Interviewer: The target is an NlpC/P60 domain-containing protein from Gammaproteobacteria: MTRQILCALALLTLAGCASTGGSLQKPTPVTSRGDAVDLTERQTVHSILMDQYAKWKGTPHRMGGMSQNGVDCSGLVHRTFLARLGHDIPRTTRRQATVGRTISRDQLRPGDLVFFKTGYKTRHVGIYTGDQQFFHVSSSQGVSLSNLNNRYWASNYWHSRRLSGD

The starting binder is a nanobody: EVQLQESGGGLVQAGGSLRLSCAASGRTSSIVAMGWFRQAPGKEREFVAEIRLIGGSTYYADSVKGRFTISRDNAKNTVYLQMNSLKPEDTAVYYCAALLLYKSGYDYWGQGTQVTVSS

Structure prediction before any mutation:
């Protein structure tokens, strides 16, 4: 004897597309020189980033650092964008995480910022250089080139941002 | 070529103040930032302060925050370092430096000016 089959009609959940009310954050402003490098020029940006890495490779990690005597992750990003590329981006990881627009990992190009959650309340940033690689400051290795497919970096990946262009 | 000349160093008692100046000349249009570094005897040169020439934002080493102020005078291509509440550990040769567009880091430096803070 079947009992109760009444449940077949429920419902229309109106699933609310109610979650569409999320707040839009304004991107953090970026000031650029008129002669700044065009970030859409992929090969040019790649070559500049690889040259910067070669010149800074092994620079030790130092909180608050901005020089080849010691630099932190957002300091390296800031220095590279300001000097090599002509884009004056924010100094801190927190503010760098909100520049430009969000880019999915499969749409990365050289010059996109990649962000990671590397500990309790700890955030990390690097610059995507192409070929699944990113340029950053490792707390243990200093200025390094690492791979997004590495288990540690892949598992800690947070999001990516693109400053300008499509 | 960029040339940098510092001035304003000297001897000062602890708690005192001093103002350093750095005049830039030559091909200054490609300068994107100017900064101050210092080197005490037997130590590595360390960052002190930076001012970015577009937008004017500033950055300071933690050891000098709240005591030192970097500023600029665009009409004279000059940056200043106002140093207040000086301590003996601020004793060093102070160097002005320029960060140029398309360069990897600070490549142009002044000859330095001595700051000595006596107790």
């Amino acid at each position: 004897m079947t009992r109760q089959i009444l449940c077949a009609l429920a419902l229309l959940t109106l699933a609310g597309c109610a979650s569409t009310g999320g707040s839009l954050q304004k991107p953090t402003p970026v000031t650029s020189r008129g002669d700044a490098v065009d970030l859409t020029e992929r090969q040019t940006v790649h070559s500049i980033l690889m040259d910067q890495y070669a010149k800074w490779k092994g620079t030790p990690h130092r909180m608050g650092g901005m020089s080849q005597n010691g630099v932190d992750c957002s300091g390296l990003v800031h220095r590279t964008f300001l000097a090599r590329l002509g884009h004056d981006i924010p100094r801190t990881t927190r503010r760098q995480a909100t520049v430009g627009r969000t880019i999915s990992r499969d749409q990365l190009r050289p010059g996109d910022l990649v962000f990671f959650k590397t500990g309790y309340k700890t955030r990390h940033v690097g610059i995507y250089t192409g070929d699944q690689q990113f340029f950053h400051v490792s707390s243990s290795q200093g200025v390094s080139l690492s791979n997004l497919n590495n288990r540690y970096w892949a598992s800690n990946y947070w999001h990516s941002r693109r400053l300008s262009g499509d | 070529e960029v040339q940098l000349q510092e001035s304003g160093g000297g001897l000062v008692q602890a708690g005192g103040s001093l103002r350093l100046s750095c005049a830039a000349s030559g091909r200054t249009s490609s300068i994107v930032a100017m900064g101050w570094f210092r080197q005490a005897p037997g130590k590595e040169r360390e960052f002190v302060a930076e001012i970015r020439l577009i937008g004017g934002s500033t950055y300071y080493a933690d050891s000098v925050k709240g005591r030192f102020t970097i500023s600029r005078d665009n009409a004279k291509n000059t940056v200043y370092l106002q140093m207040n509440s000086l301590k003996p550990e601020d004793t060093a040769v102070y160097y002005c430096a320029a960060l140029l567009l398309y360069k990897s880091g600070y490549d142009y430096w002044g000859q330095g000016t001595q700051v000595t803070v006596s107790s």

Where do they meet?

Designer: On target helices carrying Gln52, Trp56 and the stretch from His78 to Leu85, and on loops bearing Arg33, Asp35 and Asp88. All three of the binder's CDR loops take part. Numbering is sequential along each chain, without an antibody scheme. Every structure here is computed, and every outcome reflects a predicted interface score rather than a measured affinity.

Interviewer: What does p.Leu101Asn do in CDR3?

Designer: It ranks worse than the start, which remains our reference, the best design so far. Leucine rests against target Arg33 and Asp35. Asparagine hydrogen-bonds to both, but the binder shifts and loses contacts elsewhere with target Arg33, His78 and Arg79. Those losses may outweigh the new bonds.

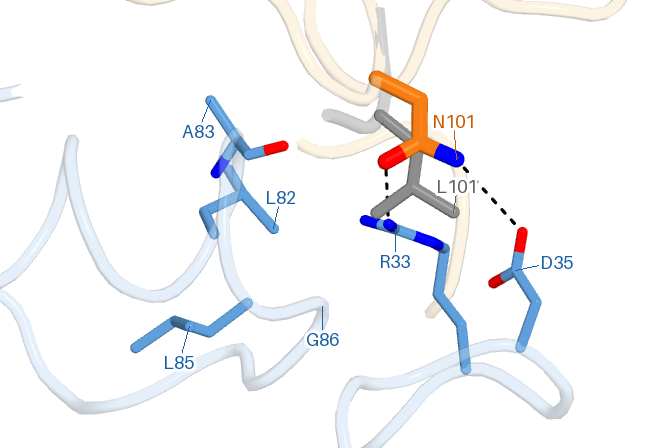
The p.Leu101Asn site, with the old side chain gray, the new one orange and target residues, including Arg33 and Asp35, blue. Only one of the repeated predictions is pictured each time, with dashes for its possible hydrogen bonds; the text follows the consensus of the predictions, so the two can differ.

Interviewer: And p.Ala33Phe in CDR1?

Designer: The modelled interface deteriorates sharply. Alanine only grazes target Leu82, and with phenylalanine the binder cannot be placed reliably. There may be no room for a ring.

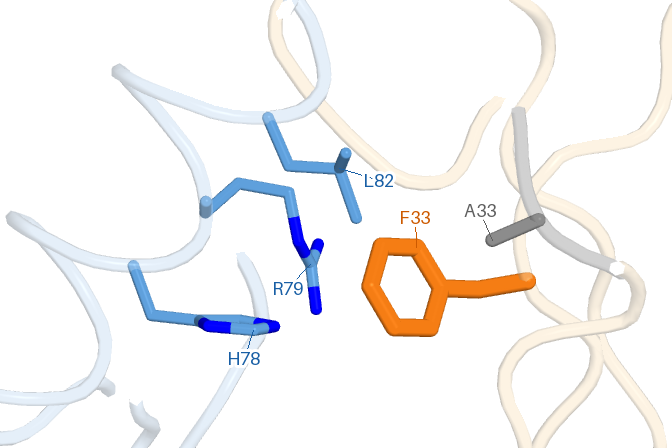
Mutation p.Ala33Phe with target His78, Arg79 and Leu82.

Interviewer: What about p.Arg52Asp in CDR2?

Designer: It ranks better and becomes the reference. Aspartate keeps the hydrogen bond to target His78 and the contact with Leu82, although a salt bridge to target Asp88 gives way to neighbouring negative charges. Binder Ile54 gains packing against target Ser32 and Leu82, and binder Arg45 gains a backbone hydrogen bond to target Asn69. Perhaps a shorter side chain lets the loop settle closer.

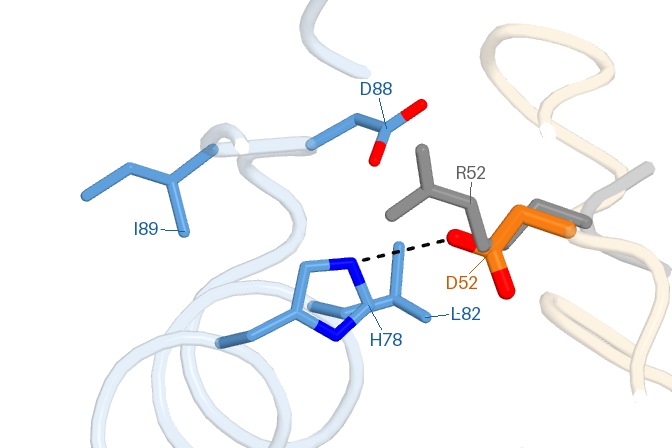
Mutation p.Arg52Asp with target His78, Leu82 and Asp88.

Interviewer: How does p.Ser104Asn fare in CDR3?

Designer: Predicted affinity decreases steeply. Both residues touch target Lys55, but serine's backbone hydrogen bonds to target Gln52 and Trp56 are exchanged for a bond to Arg84. The larger amide may keep the loop from seating against that helix.

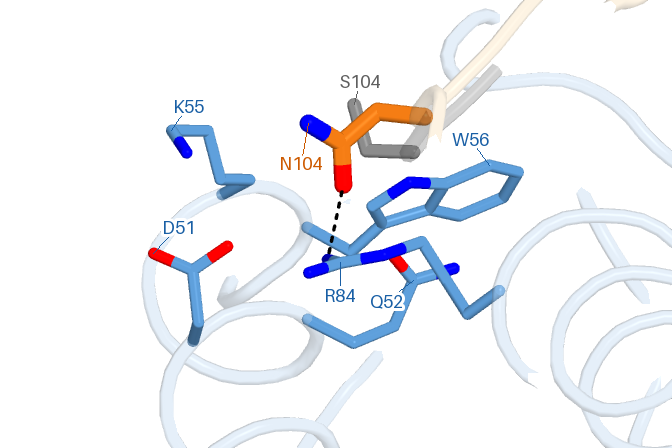
Mutation p.Ser104Asn with target Gln52, Lys55, Trp56 and Arg84.

Interviewer: What comes of p.Ile54Leu + p.Tyr106Asn?

Designer: The pair ranks far worse. In the reference, Ile54 nestles among target Thr31, Ser32, Arg33, Leu82, Gly86 and Asp88, while Tyr106 in CDR3 hardly reaches target Arg79. The variant has no dependable placement. Isoleucine's shape may matter, but this round cannot separate the mutations.

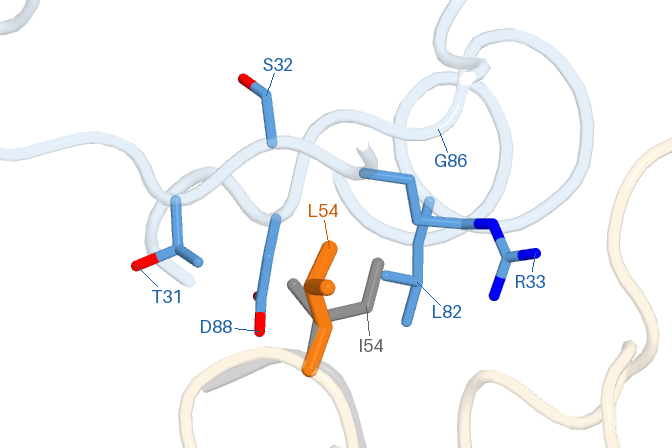
Mutation p.Ile54Leu with target Thr31, Arg33, Leu82 and Asp88.

Interviewer: And p.Asp52Leu?

Designer: It is far inferior by the score. Leucine lies against target Leu82 and Asp88 but cannot hydrogen-bond to His78. Despite some new packing elsewhere, the contacts that binder Arg45 and Ile54 gained with aspartate disappear. The position seems to prefer something small and polar.

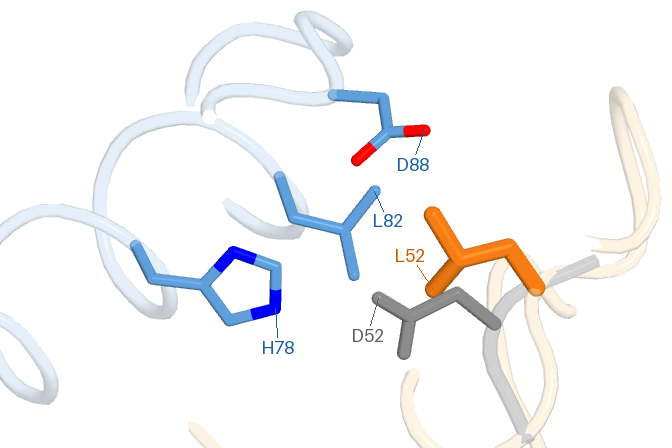
Mutation p.Asp52Leu with target His78, Leu82 and Asp88.

Interviewer: What happens with p.Tyr102Arg in CDR3?

Designer: The modelled interface deteriorates. Arginine preserves the hydrogen bonds to target Asp35, Ala83 and Arg84, but loses tyrosine's packing against Val37. Binder Arg45 also loses its bond to target Asn69. An aromatic ring probably suits the nonpolar valine better than a charged group does.

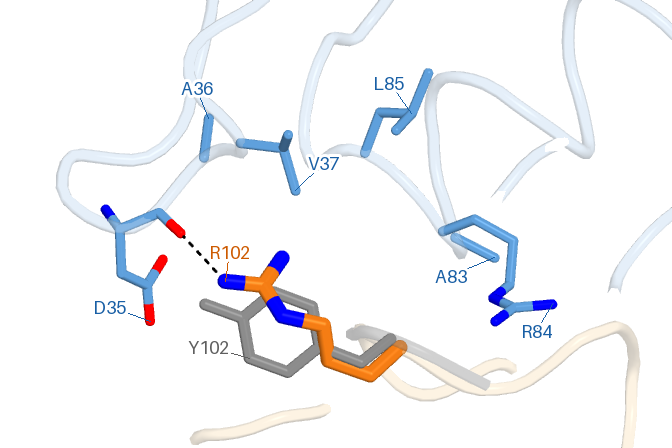
Mutation p.Tyr102Arg with target Asp35, Val37, Ala83 and Arg84.

Interviewer: And p.Leu99Trp, in the same loop?

Designer: That ranks far worse. Leucine sits against target Arg79 and Ala83, whereas tryptophan yields no trustworthy arrangement of the complex. Its double ring may be too bulky for this helix face.

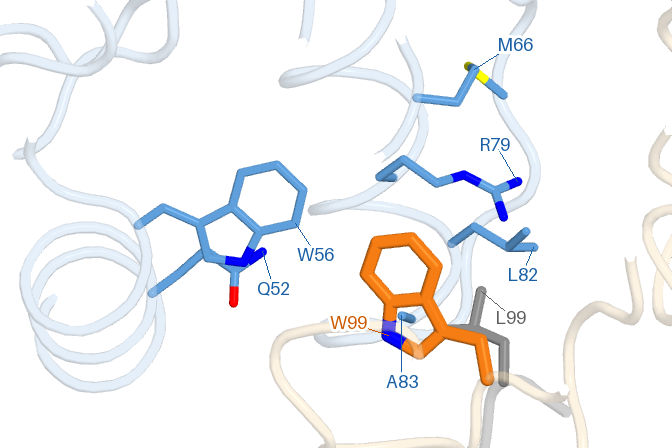
Mutation p.Leu99Trp with target Trp56, Arg79, Leu82 and Ala83.

Interviewer: How does p.Ser29Gly + p.Asp52Ser do?

Designer: Predicted affinity increases, and both mutations enter the reference. In CDR1, Gly29 retains the backbone hydrogen bond to target Arg33. Ser52 gives up target His78 and Leu82 but hydrogen-bonds to Asp88, while binder Glu50 picks up a bond to target His78. Relief of charge repulsion is a plausible explanation, though neither mutation is tested alone.

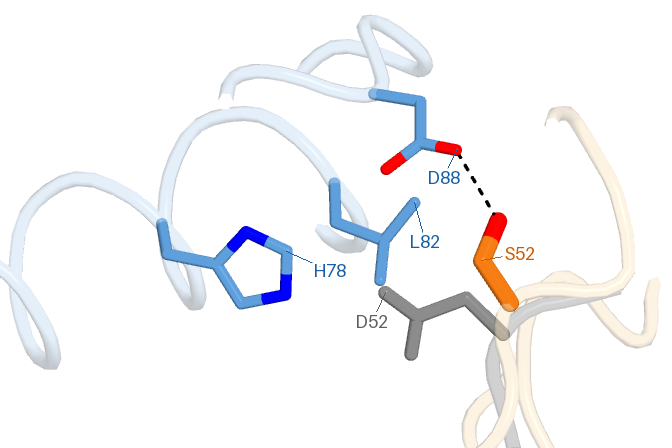
Mutation p.Asp52Ser with target His78, Leu82 and Asp88.

Interviewer: What about p.Lys103Gly in CDR3?

Designer: It is inferior by the score. Lysine and glycine both merely brush target Ala83 and Arg84, so the contacts do not explain the drop.

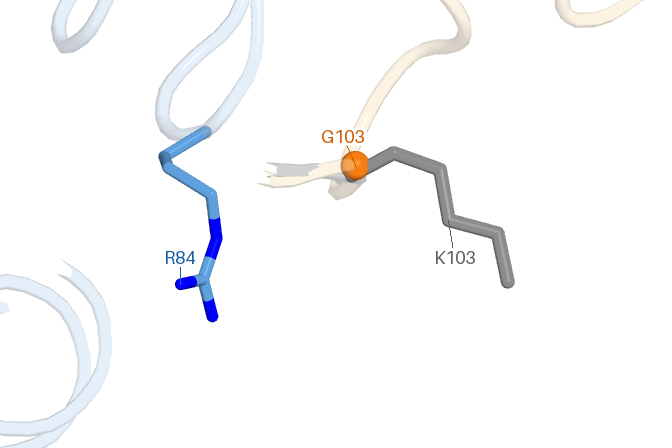
Mutation p.Lys103Gly with target Arg84.

Interviewer: And p.Gly55Ser in CDR2?

Designer: The modelled interface improves, making this the reference. Glycine bonds to target Asp88 through the backbone, whereas serine offers a side-chain hydrogen bond. A hydroxyl suits a carboxylate, which may outweigh binder Ile54 losing contact with target Gly86.

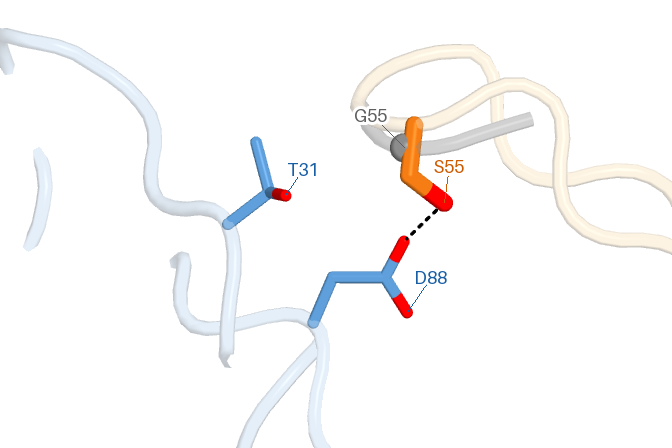
Mutation p.Gly55Ser with target Thr31 and Asp88.

Interviewer: What does p.Ser55Arg + p.Lys103Trp give?

Designer: A large decrease in predicted affinity. Arg55 replaces serine's hydrogen bond with a salt bridge to target Asp88 and touches Thr31, while binder Trp103 stays peripheral, like the lysine. Binder Glu50 loses its bond to target His78, and binder Ile54 loses target Ser32. Crowding in CDR2 is possible, but either mutation could be responsible.

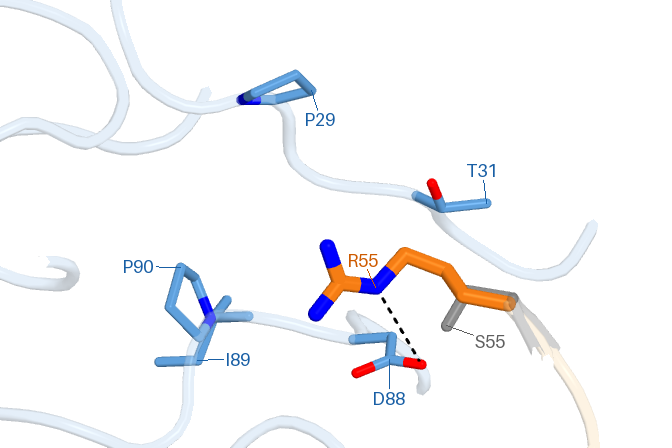
Mutation p.Ser55Arg with target Thr31 and Asp88.

Interviewer: How about p.Leu100Arg in CDR3?

Designer: It ranks about the same, so the reference stands. Either side chain only skims target Ala83, suggesting that this position contributes little to the interface.

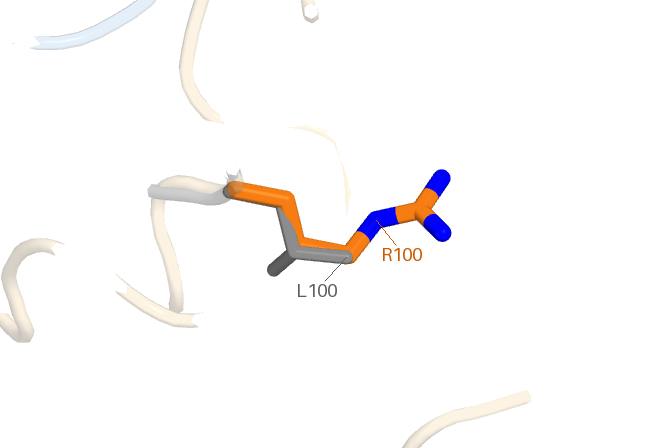
Mutation p.Leu100Arg, with no target residue near enough to draw.

Interviewer: What does p.Leu99Trp do on the current reference?

Designer: It is far inferior by the score here too. Tryptophan keeps target Arg79 and Ala83 but trades Leu82 for Trp56. Hydrogen bonds from binder Glu50 to target His78 and from binder Ser104 to target Gln52 vanish, consistent with extra bulk disturbing the fit.

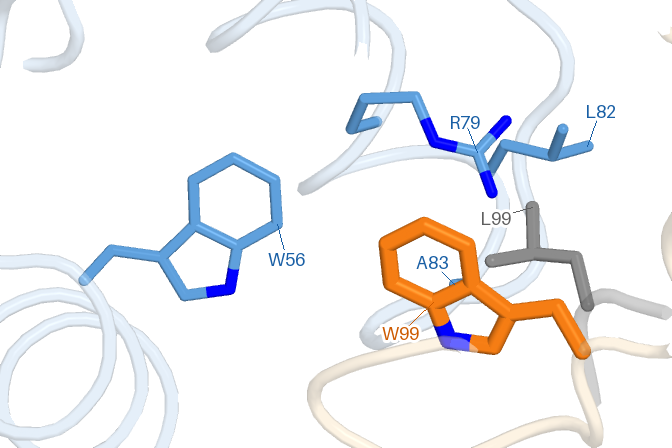
Mutation p.Leu99Trp with target Trp56, Arg79, Leu82 and Ala83.

Interviewer: And p.Leu99Phe + p.Tyr102Pro?

Designer: The modelled interface deteriorates greatly. Phe99 keeps leucine's partners, and binder Leu101 gains packing. Pro102 still bonds to target Arg84 but loses Asp35, Val37 and the backbone pairing with Ala83. Proline lacks both an aromatic ring and a backbone NH, making it the likelier cause, although the round does not isolate it.

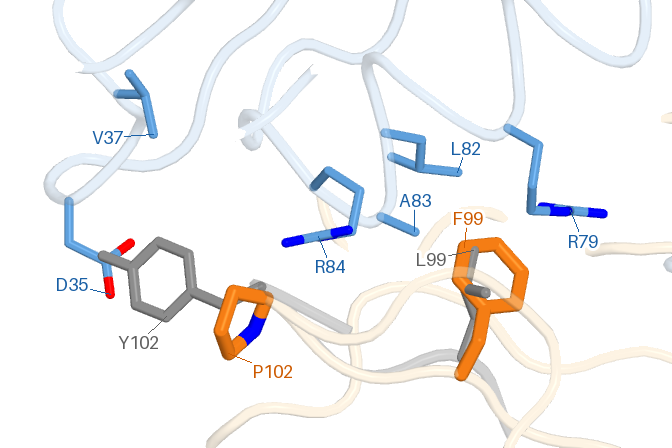
Mutations p.Leu99Phe + p.Tyr102Pro with target Asp35, Val37, Arg79 and Ala83.

Interviewer: What happens with p.Gly29Tyr + p.Gly105Asp?

Designer: Predicted affinity is essentially unchanged, and neither is kept. Tyr29 retains the backbone bond to target Arg33, adding packing there and a hydrogen bond to Asp35. In CDR3, where Gly105 makes scant contact, aspartate meets target Trp56, hydrogen-bonds to Gln68 and forms a salt bridge with Arg79. Binder Phe37 loses target Ser67, but the contacts do not clearly explain why the additions bring no gain.

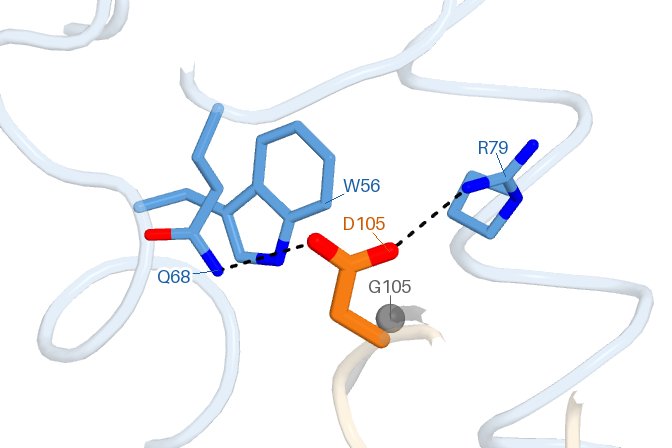
Mutation p.Gly105Asp with target Trp56, Gln68 and Arg79.

Interviewer: Which design is best overall?

Designer: The one carrying p.Ser29Gly + p.Arg52Ser + p.Gly55Ser. It ranks far better than the start, and its interface is confidently predicted: EVQLQESGGGLVQAGGSLRLSCAASGRTGSIVAMGWFRQAPGKEREFVAEISLISGSTYYADSVKGRFTISRDNAKNTVYLQMNSLKPEDTAVYYCAALLLYKSGYDYWGQGTQVTVSS

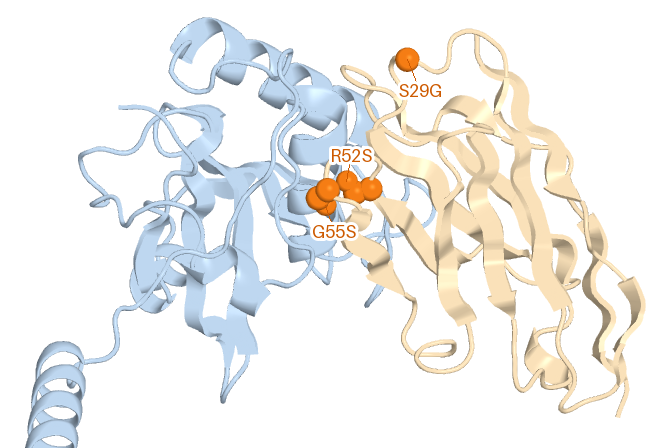
The whole final complex, with the target pale blue, the binder pale orange and side chains that differ from the start as orange spheres.

Interviewer: So what does this target want from a binder?

Designer: In CDR2, the predictions favor small polar side chains at binder positions 52 and 55, where serines hydrogen-bond to target Asp88. Alongside them, the binder's acidic Glu50 engages target His78 and Arg79, and its nonpolar Ile54 lies between target Leu82 and the Thr31 to Arg33 loop.

In CDR3, they favor leucine at 99 against the target helix, leucine at 101 against target Arg33, tyrosine at 102 for both ring packing and hydrogen bonds, and a compact serine at 104 beside target Gln52 and Trp56. Binder position 100 tolerates arginine.

They argue against large rings at binder positions 33 and 99, arginine or leucine at 52, asparagine at 101 or 104, arginine at 102 and glycine at 103. An added hydrogen bond or salt bridge does not guarantee higher predicted affinity, especially when existing contacts are lost along the way.